Designing a minibinder for a bacterial thioesterase domain-containing protein

A tyrosine stands out at this site on a bacterial thioesterase domain-containing protein, sitting on an exposed strand near the glycine-rich start of a helix. An 85-residue minibinder is set against it and altered one replacement at a time, each candidate being compared with the incumbent, the best design so far. All structures and binding outcomes here come from computation, not measurement.

Target sequence: MNDADTRLVSVLDSIPYARFLGIKAELAGDEMTAVLPFAQHIVGNPMLPAIHGGVLGAFMEMTALAQLSVAAPMKRQPRTIDVSIEYLRSGRPQTTYARASIKKLGRRIANVHVEAWQETRSAPIATLRGLFLVAPSED

Starting binder sequence: MARWELAEIYAPAASLDPFDRADLAGYTVRVRNPSFEDSGVLAVFDFTDPDGDRATVEARPDGDRLHFTILRERNGEVTRSEATR

At the outset, the binder's first strand pairs with the backbone of target V83, I85 and Y87. Its first helix lies against target G54 to M62, and the intervening loop reaches target A50 and S90.

Binder D23, in that loop, rests on target A50 and hydrogen-bonds to S90. What does D23→H do?

Prediction: Predicted affinity falls sharply, and no reliable bound arrangement emerges. A bulky ring is probably a poor substitute for the compact carboxylate that accepts the serine's hydrogen bond.

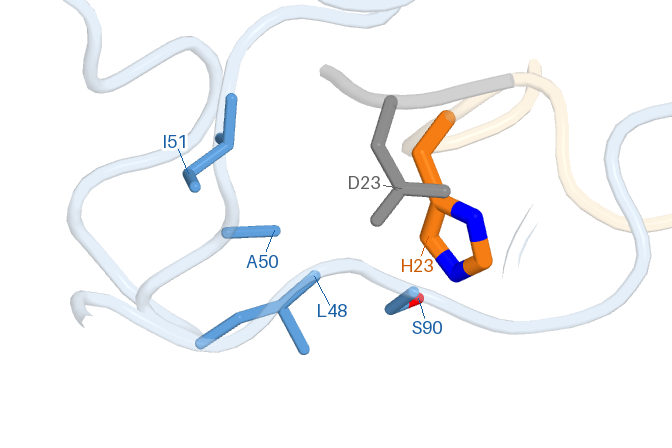
D23→H beside target L48, A50, I51 and S90, with the old side chain gray, the new one orange and target residues blue. Dashes in these pictures mark polar contacts in a single prediction; the text goes by what most predictions agree on, which may be fewer bonds.

What about D23→K, which puts a flexible, positive side chain where aspartate meets target A50 and S90?

Prediction: Lysine is predicted to impair binding. This candidate cannot be placed with confidence either, so loss of the aspartate's fit is only an inferred cause.

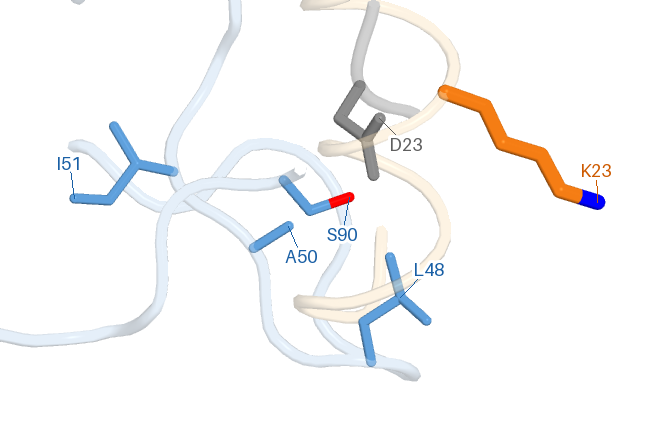
D23→K, overlaid on the earlier design's pose, with target L48, A50, I51 and S90.

Next in the binder loop, L24 lies against target G53 and Y87. How does L24→D fare?

Prediction: It is predicted to diminish binding. The binder's placement is uncertain, but a charge plausibly sits badly where leucine covers a glycine and an aromatic ring.

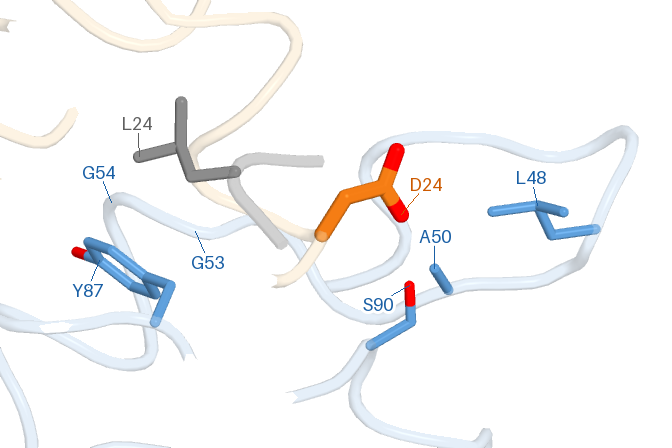
L24→D, overlaid on the earlier design's pose, with target L48, A50, G53, G54, Y87 and S90.

Binder I70, on the fourth strand, has no lasting contact with the target. What comes of I70→M?

Prediction: Predicted affinity rises greatly, and this candidate becomes the incumbent. M70 makes no lasting contact either. Elsewhere, binder E8 takes over from A11 against target Y17, while binder S15 and S35 gain hydrogen bonds to target H52 and R79, respectively. Flexible methionine may let the binder's fold settle differently, though no direct contact explains the gain.

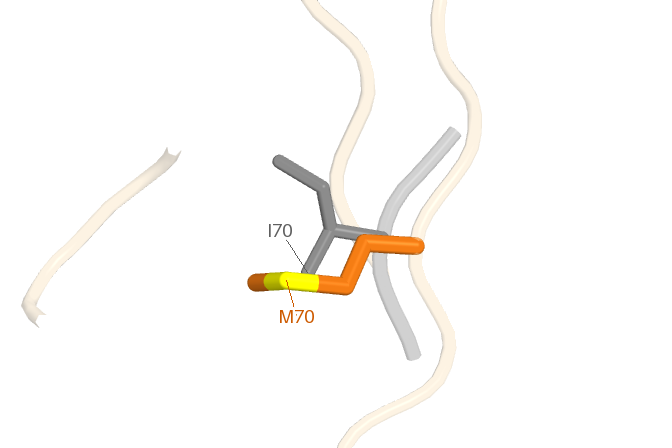
I70→M, with no target residue near enough to draw.

Binder P34, in the loop after the first strand, also lacks a steady target partner. What happens with P34→R?

Prediction: The replacement is predicted to stabilize the complex, and it joins M70 in the incumbent. R34 finds no consistent partner, but binder Y10 gains a hydrogen bond to target E61 and packing against I85, while binder A7 loses its backbone hydrogen bond to E61. Removing proline's backbone constraint may allow this adjustment.

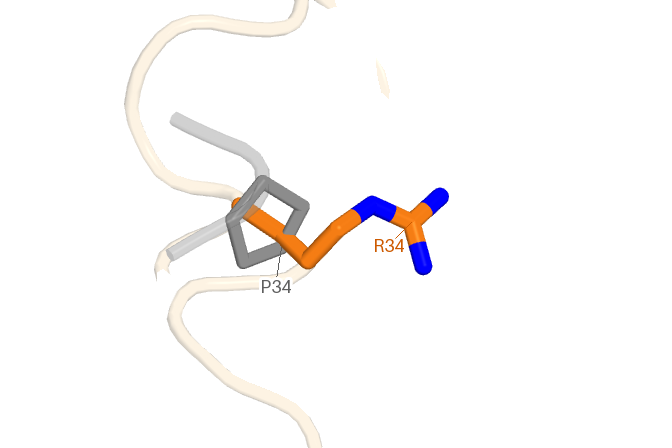
P34→R, with no target residue close enough to show.

D23→E keeps the charge of the binder aspartate touching target A50 and S90 and adds a methylene. What is the effect?

Prediction: Glutamate is predicted to impair binding severely. It still hydrogen-bonds to target S90 but leaves A50, and binder S15 loses its bond to target H52. With histidine and lysine also disfavored, the position seems to need aspartate's short reach, and charge alone is not enough.

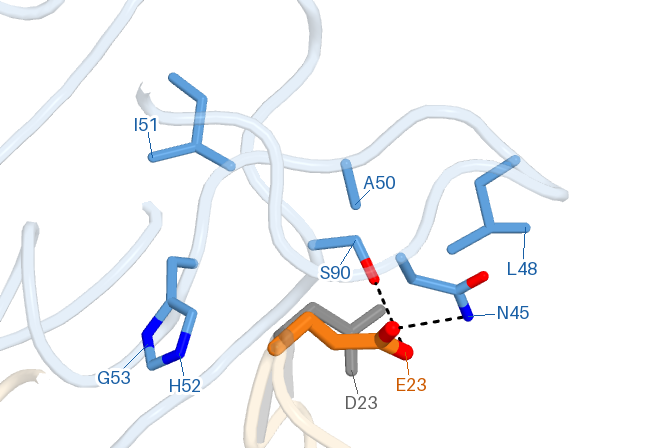
D23→E among target N45, L48, A50, I51, H52, G53 and S90.

On the binder's first strand, R32 only grazes target I81 and D82. Does R32→K matter?

Prediction: Predicted affinity is essentially unchanged, so the incumbent stays. Lysine brushes the same residues, and binder F36 picks up contact with target T80. Either long, positive side chain appears adequate at this margin.

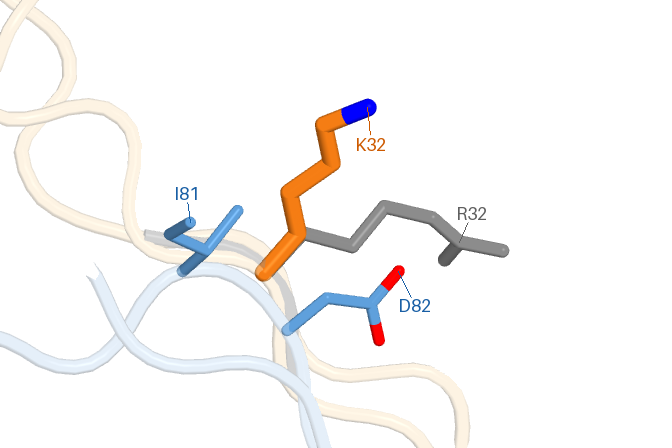
R32→K next to target I81 and D82.

Binder loop residue R21 makes glancing contact with target N45. What follows from R21→S?

Prediction: Modelled binding holds level, and the replacement is not kept. Serine skims target N45 too, suggesting that arginine's length and charge contribute little here.

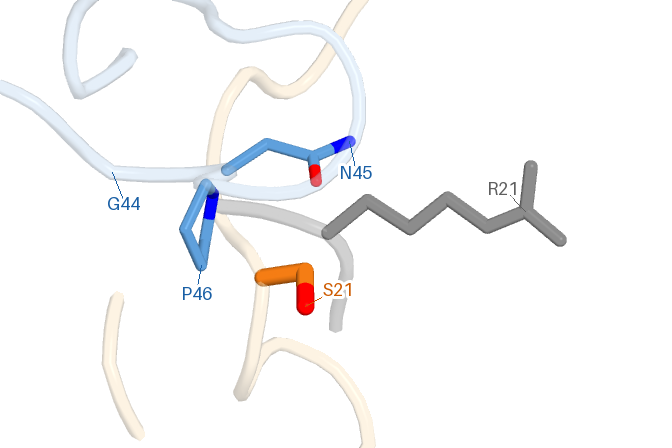
R21→S near target G44, N45 and P46.

Binder L24 still covers target G53 and Y87. How does L24→D fare with M70 and R34 present?

Prediction: It is predicted to destabilize the complex greatly. Aspartate only brushes target I51, H52, G53 and Y87, and neighboring binder D23 slips off target A50. Leucine's nonpolar bulk probably both fills this spot and steadies the loop.

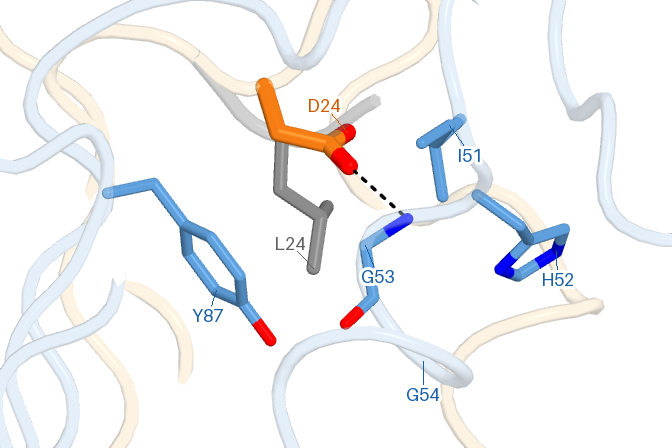
L24→D with target I51, H52, G53, G54 and Y87.

In the loop beyond the first strand, binder F36 leans on target R79, I81 and L133. What does adding a hydroxyl through F36→Y do?

Prediction: Predicted affinity barely moves, and phenylalanine stays. Tyrosine keeps only the contact with target R79, so touching I81 and L133 from here may be dispensable.

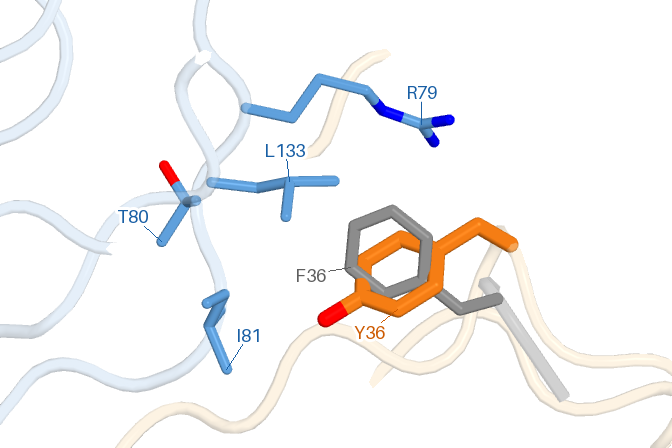
F36→Y beside target R79, T80, I81 and L133.

In the same loop, binder S35 hydrogen-bonds to target R79. What results from S35→K?

Prediction: The complex is predicted to be about as stable as before, leaving the incumbent in place. Lysine has no regular target contact, and binder F36 loses touch with target L133. The serine's hydrogen bond seems worth little, perhaps because water can replace it.

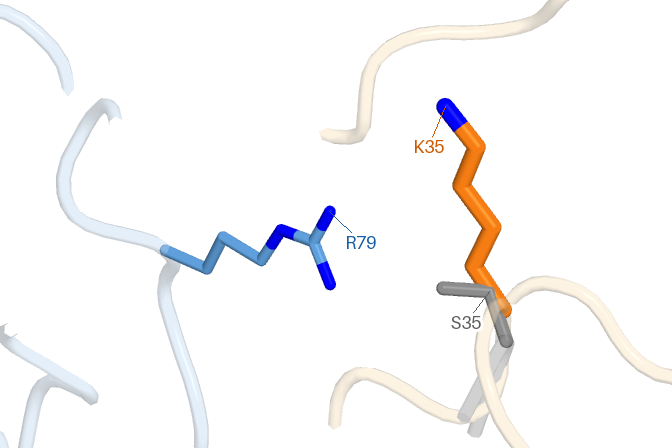
S35→K near target R79.

Binder L6, on the first helix, nestles against target E61 and T80. How does L6→K turn out?

Prediction: Predicted affinity falls steeply. Lysine forms a salt bridge with target E61 and still touches T80, but the bond between binder S15 and target H52 disappears. The ion pair probably fails to repay the cost of stripping water from a charge where leucine sat.

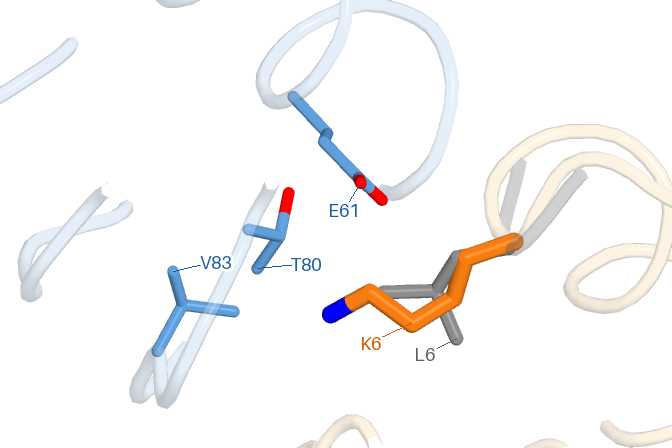
L6→K with target E61, T80 and V83.

F36→L removes the binder's aromatic ring from beside target R79, I81 and L133. What difference does it make?

Prediction: Computed binding is much the same, and the replacement is not carried forward. Like tyrosine, leucine retains only target R79, which suggests a position tolerant of different bulky side chains.

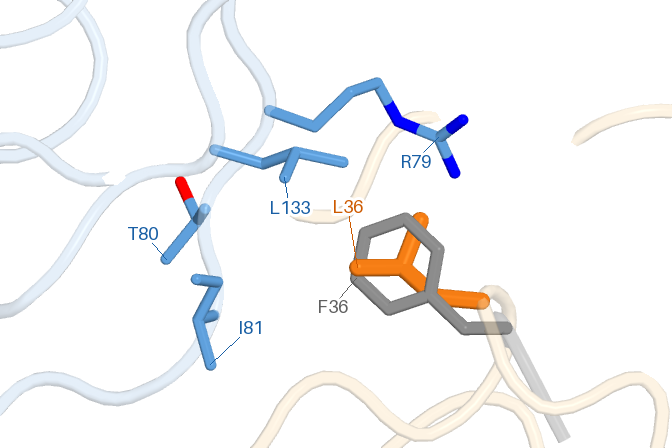
F36→L alongside target R79, T80, I81 and L133.

What of L24→V, which offers target G53 and Y87 a smaller hydrophobic partner than the binder's leucine?

Prediction: Valine is predicted to diminish binding substantially. It touches both residues, yet binder D23 shifts from target A50 to L48, and binder Y10 and S15 lose their hydrogen bonds to target E61 and H52. Together with the aspartate candidates, this implies that leucine's length and shape matter beyond its nonpolar character.

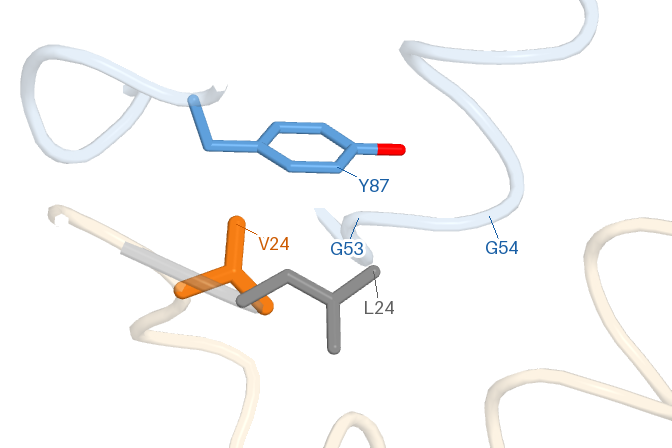
L24→V against target G53, G54 and Y87.

On the first helix, binder E8 lies against target Y17. What does E8→Y bring?

Prediction: The replacement is predicted to destabilize the complex severely. The new tyrosine finds no steady partner. Binder A7 moves from target M62 to Y17, binder L6 leaves target T80, and binder S35 loses its bond to target R79. The ring may fit poorly and displace the helix.

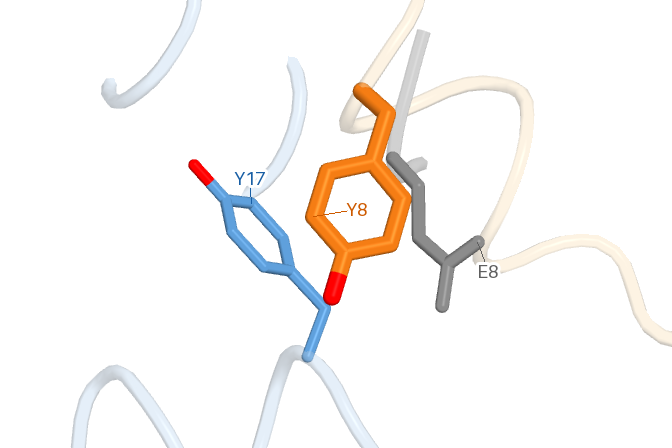
E8→Y near target Y17.

Binder loop residue A22 touches target G44 and H52 and shares a backbone hydrogen bond with G53. How does A22→D compare?

Prediction: Predicted affinity stays about level, and alanine remains. Aspartate touches target G44 and N45 and preserves the bond to G53. That backbone link plausibly matters more than the side chain.

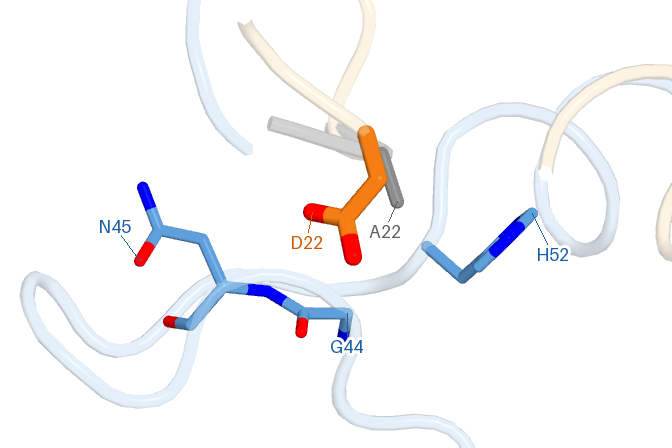
A22→D with target G44, N45 and H52.

The best design overall carries I70→M and P34→R, a combination predicted to boost binding greatly over the start.

Final binder sequence: MARWELAEIYAPAASLDPFDRADLAGYTVRVRNRSFEDSGVLAVFDFTDPDGDRATVEARPDGDRLHFTMLRERNGEVTRSEATR

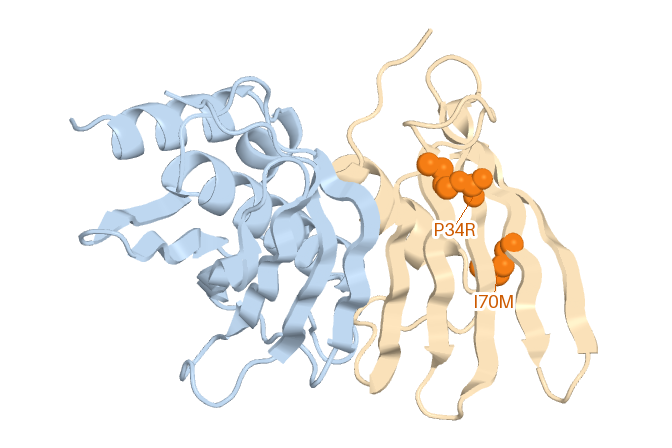
The whole final complex, with the target pale blue, the binder pale orange and the side chains from I70→M and P34→R as orange spheres.

What does this target want from a binder? The predictions favor a strand, binder G26 to N33, that pairs with the backbone of target I81, V83, I85 and Y87, with binder R30 forming a salt bridge to target D82. Beside it, aromatic binder Y10 covers target G54, G57 and A58 and hydrogen-bonds to E61. These features appear in the modelled complex, but the residues making them are never replaced.

Among the positions tested, the predictions favor short, acidic D23 at target A50 and S90, a full-length leucine at binder position 24 against target G53 and Y87, nonpolar L6 at target E61 and T80, and glutamate over tyrosine at binder position 8. They also favor binder M70 and R34, apparently for indirect effects, while binder positions 21, 22, 32, 35 and 36 tolerate the replacements tried without gain. They argue against enlarging binder D23, shortening or charging L24, and trading L6 for lysine, even when a salt bridge results.